The target was the bacteriophage SP-beta YorD domain-containing protein from Terribacillus.

Target sequence: MRKAHLYGPETKQYLFDWITVYPDEDGNYQLPENSTWKQPIREDGLAFILPVFIDGEWQEGGTAPEPALPQPSDEDLLGQALAEEKLRSIELQQSVDELGRQLAEEKLKNLAKDEVLQQQKLSIQQIGQELTLIKYDKLLSEGSK

Starting minibinder sequence: QYPLDRPTPEAKRVARAVAYAVLRQGGSEQNARLLYSQFFIYLVEDGDIDKALERAIRLARRL

The two are predicted to dock like this:
């Protein structure tokens, strides 16, 4: 089966509508009036902002006057709330992932700090041993008078 | 998988909701119209309004 994308007969603007077409007895697909098999996709993979079907090709009509968006119904407002909630959920998940990465980084920094502190402790112990030896050496030299 | 012989009224409401969400968050009218159109491309590919919505929202964040 194939999808035939519908455009306006006079305006040639995409109606954001399609119909599913099934093959005939010979396996051929009959294209309905004011339709095309081609999706209104630019070569870069993004949609045309205002798709217009001219000379067998979808073209950008984005310079046409913007039609007013219809006044939202109660059902549209619920749809907006759902879309906004989905956006917030995605944002929250991204924030949780970032915090997890930051937590792991802080744990690694703390382990590195612990290693540095242990080395400093060993160095202080070594200095103390050296000072003890210097003190004994000084006492021995003074006692020979 | 949701069977889509034609876009349902629900699909069109979701497309408008995406466009309005873009505008409410300070996006341009051109970006809102782009996301409206792009949702239907995703809908044809995915055959699923929820999947198409998720992809449309992710695109909106990059614009």
């Amino acid at each position: 089966m194939r999808k035939a994308h519908l455009y306006g007969p006079e305006t040639k603007q995409y109606l954001f509508d399609w119909i599913t077409v099934y093959p005939d007895e010979d396996g051929n697909y009959q294209l309905p009036e004011n339709s095309t098999w081609k999706q209104p996709i630019r070569e870069d993979g993004l949609a045309f902002i205002l798709p217009v079907f001219i000379d067998g090709e979808w073209q950008e009509g984005g310079t046409a006057p913007e039609p007013a968006l219809p006044q939202p119904s109660d059902e549209d407002l619920l749809g907006q709330a759902l879309a906004e909630e989905k956006l917030r959920s995605i944002e929250l998940q991204q924030s949780v992932d970032e915090l997890g990465r930051q937590l792991a980084e802080e744990k690694l920094k703390n382990l590195a700090k612990d290693e540095v502190l242990q080395q400093q402790k060993l160095s202080i112990q070594q200095i103390g041993q050296e000072l003890t030896l210097i003190k004994y050496d000084k006492l021995l030299s003074e006692g020979s008078k | 998988q949701y069977p889509l012989d034609r876009p349902t009224p629900e699909a069109k409401r979701v497309a408008r909701a995406v466009a309005y969400a873009v505008l409410r968050q300070g996006g341009s009218e051109q970006n809102a119209r782009l996301l409206y159109s792009q949702f239907f491309i995703y809908l044809v590919e995915d055959g699923d309004i929820d999947k198409a919505l998720e992809r449309a929202i992710r695109l909106a964040r990059r614009l």

All structures and binding effects described here were predicted by computation, and none was measured in an experiment.

## Step 1: I41→M

Binder I41, in helix 2, rested against the target's I41 and A47. With methionine in its place, the design ranked about the same, and the starting design remained the current lead. M41 kept target I41, gave up A47 and reached Y14, Q39 and P40, while binder V44 picked up target H5. The longer, flexible side chain seems to have traded one set of packing contacts for a comparable one.

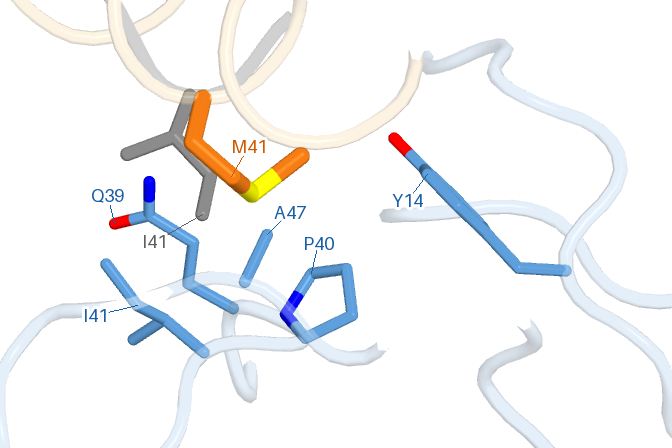
Binder I41→M beside target Y14, Q39, P40, I41 and A47, with the old side chain gray, the new one orange and target residues blue. Only one of the repeated predictions is pictured each time, with dashes for its possible hydrogen bonds; the text follows the consensus of the predictions, so the two can differ.

## Step 2: R6→N/A21→E

In the binder's N-terminal loop, R6 formed a salt bridge with target D17 and lay against I19; A21, in helix 1, only grazed target L87. The double swap ranked far lower and was discarded. No reliable bound arrangement emerged. Asparagine cannot replace arginine's charge, and glutamate may have been unwelcome near a leucine, but either swap could have been responsible.

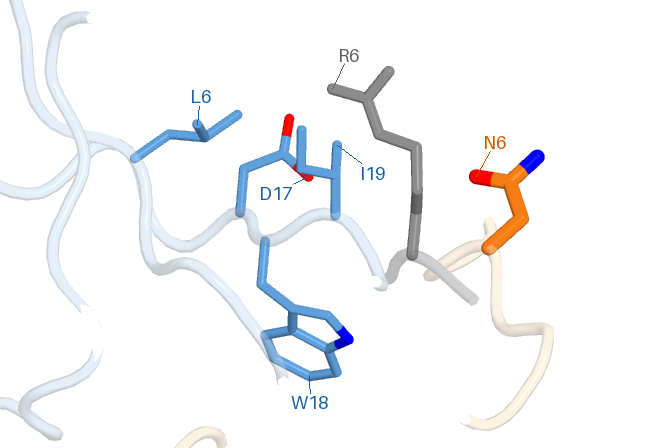
Binder R6→N near target L6, D17, W18 and I19, with the variant overlaid on the earlier pose.

## Step 3: R24→E

R24, in binder helix 1, was paired with target E84 through a salt bridge. Reversing its charge left the ranking essentially unchanged, and the swap was not kept. E24 merely brushed target Q80, which suggests that the lost bridge had contributed little.

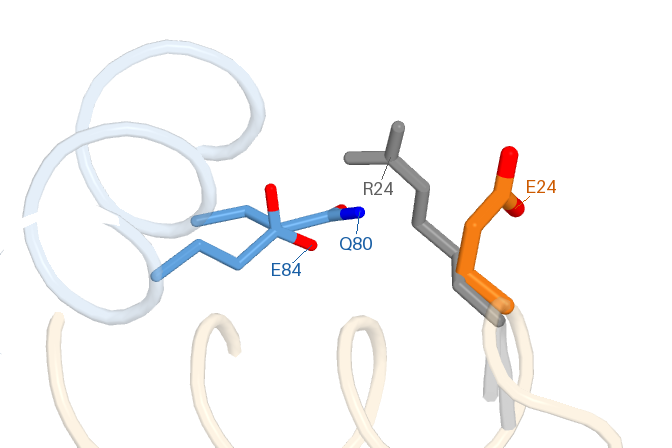
Binder R24→E with target Q80 and E84.

## Step 4: E54→Y

E54 sat in binder helix 3 without any persistent contact with the target. The tyrosine variant ranked higher and became the current lead. Y54 made no persistent contact in this model either, so the contacts did not explain the gain.

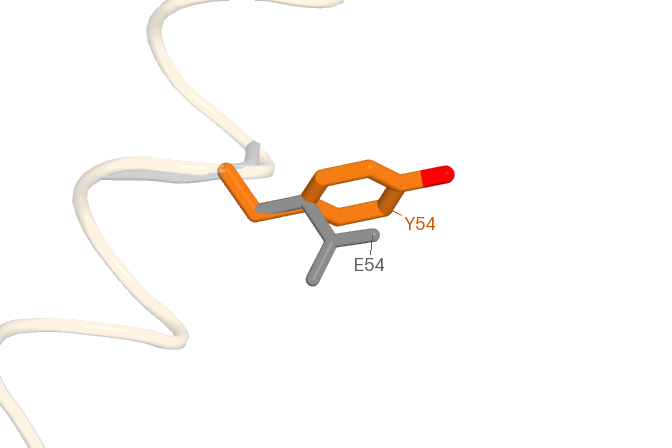
Binder E54→Y, with the old binder overlaid on the new pose and no target residue close enough to draw.

## Step 5: Y20→L

In the current lead, Y20 of binder helix 1 lightly touched target P72 and Q80. Leucine here ranked lower, so tyrosine stayed. L20 had no lasting target contact, and binder L59 lost its packing against target L46. The shorter side chain probably could not span the gap that the aromatic ring had reached across.

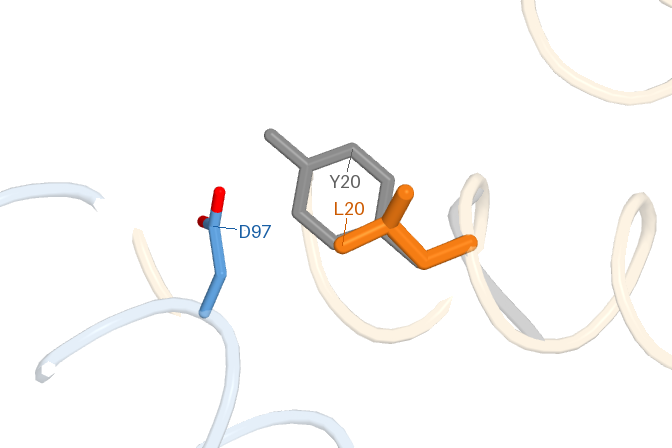
Binder Y20→L and target D97, with the old binder overlaid on the new pose.

## Step 6: R16→E

R16, also in helix 1, had bridged to target D76 in the starting design but held no steady contact in the current lead. The swap to glutamate ranked lower and was dropped. E16 placed a negative charge close to D76, and binder L4 and D5 lost backbone hydrogen bonds to target K3 and T20. Binder E10 and L53 gained contacts with target K86, as did binder A17 with Q80, but these apparently did not offset the repulsion and the loosened loop.

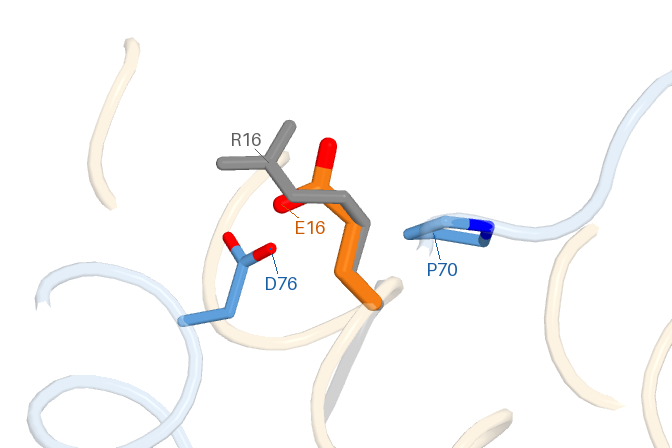
Binder R16→E near target P70 and D76, with the old binder overlaid on the new pose.

## Step 7: P7→K/I41→L

Binder P7 lay against target D17 and W18 from the N-terminal loop, and binder I41 against target I41 and A47. Together the swaps ranked far lower, and neither was retained. The variant could not be placed on the target with confidence. Removing proline may have unsettled the loop, or leucine's branching may have fitted poorly where methionine had been tolerated; the pair could not distinguish these possibilities.

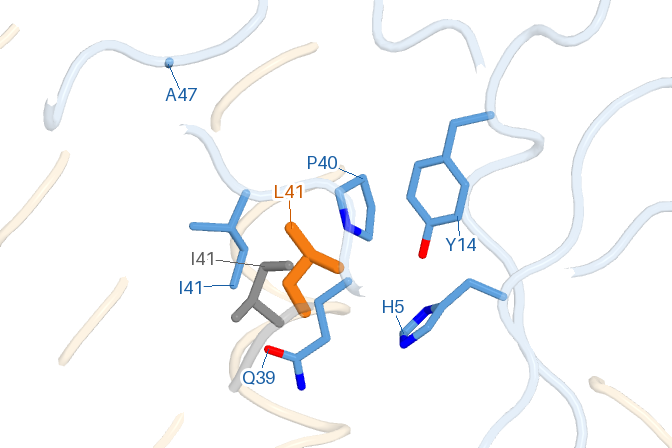
Binder I41→L among target H5, Y14, Q39, P40, I41 and A47.

## Step 8: L4→Y/R33→F

The backbone of binder L4, in the N-terminal loop, was hydrogen-bonded to target K3 and W18, while R33 in helix 2 leaned on target I49. This combination ranked far lower, leaving the current lead in place. The binder shifted on the target: Y4 only skimmed T20, F33 moved onto P67 and L69, and binder L34 took up I49. Loss of the loop's hydrogen bonds was a plausible cause, although either ring could have driven the shift.

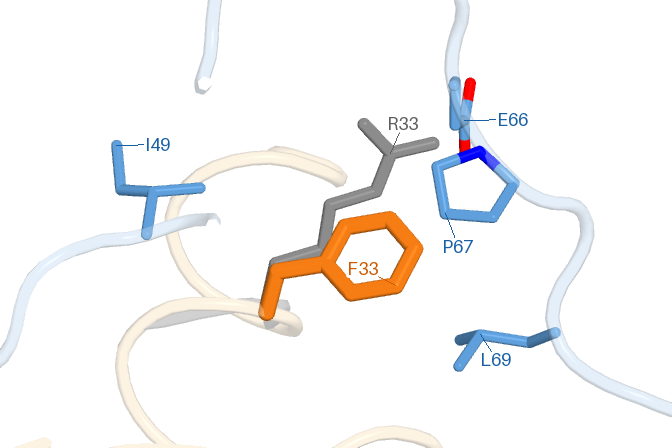
Binder R33→F near target I49, E66, P67 and L69, with the old binder overlaid on the new pose.

## Step 9: L34→S

L34, in binder helix 2, packed against target A47. Serine at this position ranked far lower and was rejected. The prediction no longer settled on a trustworthy pose. A small polar side chain presumably left uncovered the nonpolar patch formed by target L46, A47 and I49.

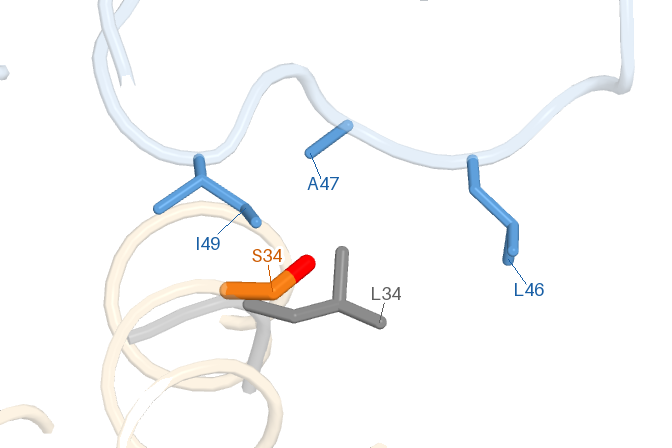
Binder L34→S near target L46, A47 and I49, with the variant overlaid on the earlier pose.

## Step 10: K12→R

K12, in binder helix 1, made only glancing contact with target F16. With arginine the design ranked higher and took over as the current lead. R12 donated a hydrogen bond to the F16 backbone and formed a salt bridge with target D17. Elsewhere, binder A17 packed against target Q80 and binder R33 bridged to E66. Since the charge was unchanged, the benefit likely came from arginine's longer reach and its guanidinium group, which can engage neighbouring acceptors at once.

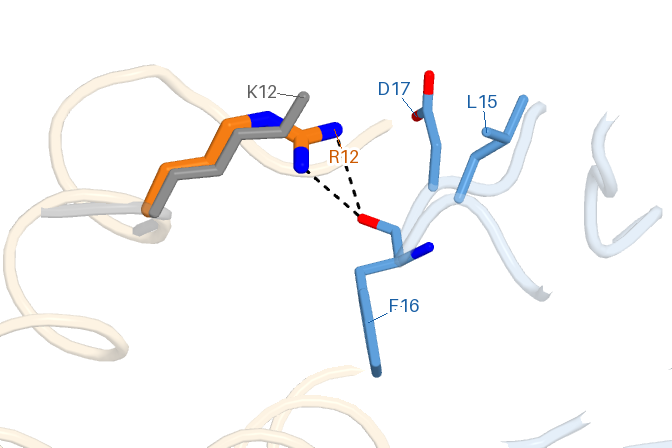
Binder K12→R beside target L15, F16 and D17, with the old binder overlaid on the new pose.

## Step 11: V44→F

From helix 2, binder V44 contacted the target strand residues K3, H5 and W18. The phenylalanine design ranked higher and was carried forward. F44 kept those partners and extended to target Q39, while binder D5 gained a salt bridge with K3 and lost its backbone-to-backbone bond with T20. The larger ring probably filled this partly aromatic surface more completely than valine had.

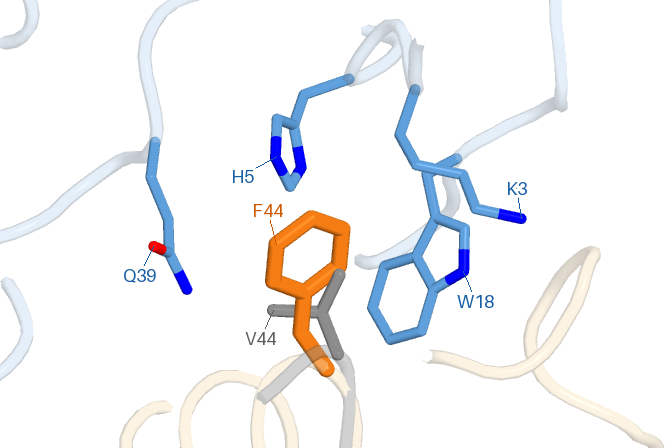
Binder V44→F against target K3, H5, W18 and Q39.

## Step 12: I57→N

I57, in binder helix 3, lay against target L87. The design ranked neither higher nor lower with asparagine, and isoleucine was retained. N57 still packed on L87, suggesting that this contact did not require a hydrophobic side chain.

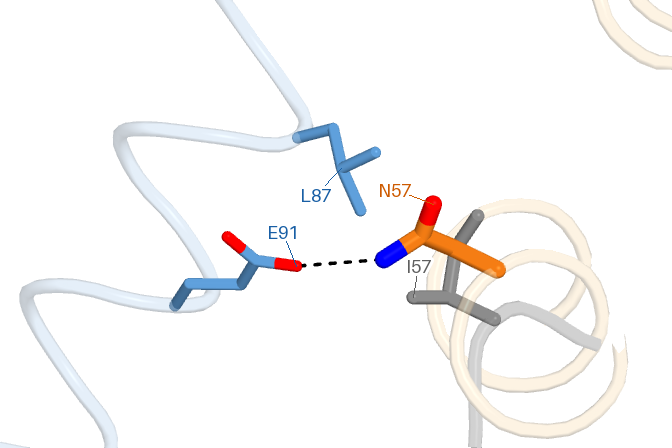
Binder I57→N with target L87 and E91.

## Step 13: R13→S

Binder R13 reached from helix 1 to form a salt bridge with target E75. Serine ranked about level with the current lead and was not adopted. S13 just touched target G79. As with R24, a bridge to this acidic target helix appeared dispensable, perhaps because water competes well for exposed charges.

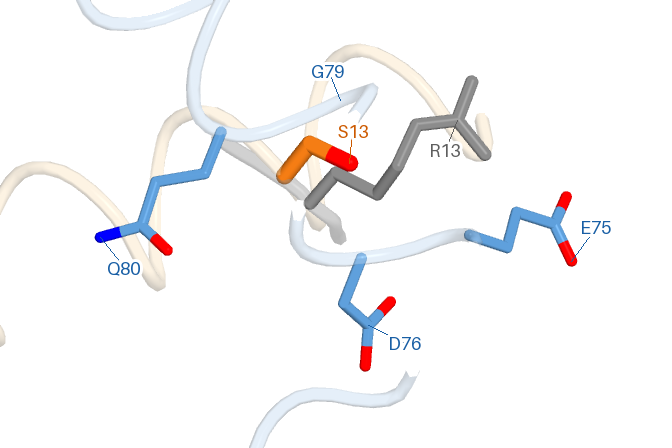
Binder R13→S facing target E75, D76, G79 and Q80.

## Step 14: Q38→A

Q38, in binder helix 2, packed against target L46 and A47 and hydrogen-bonded to the A47 backbone. Trimming it to alanine made no appreciable difference to the ranking, and the current lead stood. A38 retained only a faint contact with A47. The contacts did not explain why the loss cost so little.

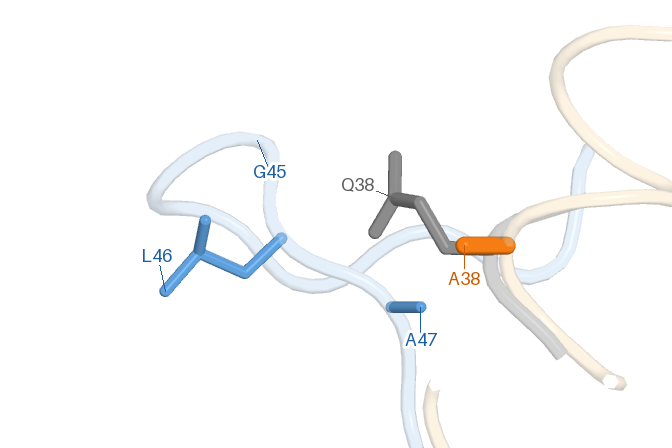
Binder Q38→A beside target G45, L46 and A47.

## Step 15: D5→W/Y54→T

Binder D5, in the N-terminal loop, had a salt bridge to target K3 and hydrogen bonds to T20. Y54, in helix 3, by now rested on target I90 and Q94. The variant ranked far lower and was set aside. W5 packed on and hydrogen-bonded to target W18 instead, while T54 scarcely reached K86 and I90. Binder R6, R24 and F44 gained contacts, but L4 lost its backbone bonds to target K3 and W18, and R33 left target L69. Both the rearranged loop and the missing tyrosine ring may have contributed.

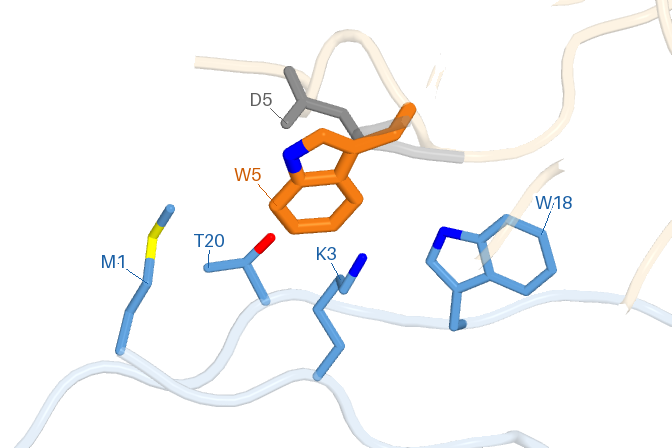
Binder D5→W near target M1, K3, W18 and T20.

## Step 16: L34→F/D48→S

Binder L34 packed from helix 2 against target A47 and I49, whereas D48, in the loop after that helix, had no regular target contact. The pair ranked higher and became the current lead. F34 covered target L46 and A47, S48 remained without a steady partner, and binder L53 gained packing on target I90. A larger nonpolar side chain suiting this patch would agree with the serine result at position 34, but an indirect effect of D48→S could not be excluded.

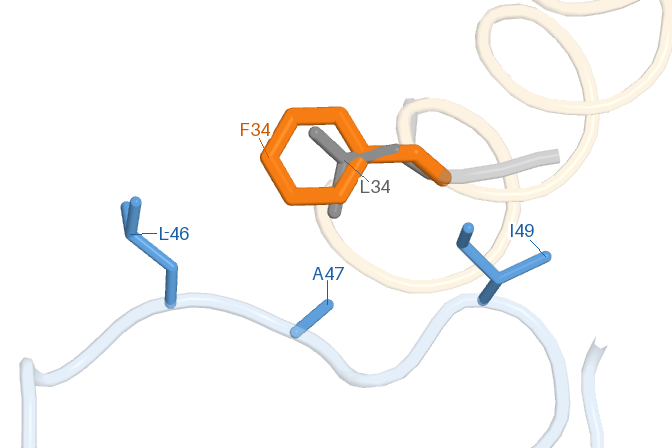
Binder L34→F against target L46, A47 and I49.

## The resulting design

The best design carried K12→R/L34→F/V44→F/D48→S/E54→Y. It ranked far higher than the starting design, and its interface was predicted with confidence.

Final sequence: QYPLDRPTPEARRVARAVAYAVLRQGGSEQNARFLYSQFFIYLFEDGSIDKALYRAIRLARRL

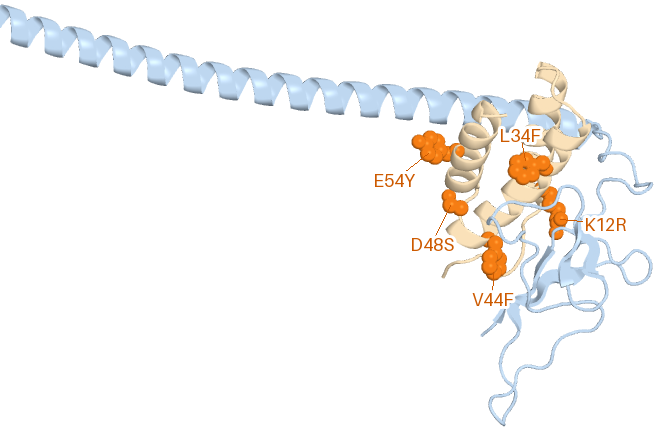
The final complex, with the target pale blue, the binder pale orange and side chains that differ from the start shown as orange spheres.

## What the predictions favored

The predictions favored a nonpolar face on binder helix 2: a large hydrophobic residue at 34 over target L46 and A47, phenylalanine at 44 against H5 and W18, and isoleucine or methionine at 41. They also favored arginine at binder position 12, reaching target D17 and the F16 backbone, and tyrosines at 20 and 54, which in the final model met target P72 and the I90/Q94 surface, respectively. Binder L4, D5, R6 and P7, lying along target K3 and D17 to T20, seemed best preserved, although each was changed only alongside another swap.

Binder positions 13, 24, 38 and 57 each tolerated the replacement tried, so a modelled contact did not always matter to the ranking. The predictions argued against a small polar residue at binder position 34, a shorter aliphatic one at 20, a negative charge at 16 near target D76, and changes that detached the N-terminal loop's backbone from the target strands.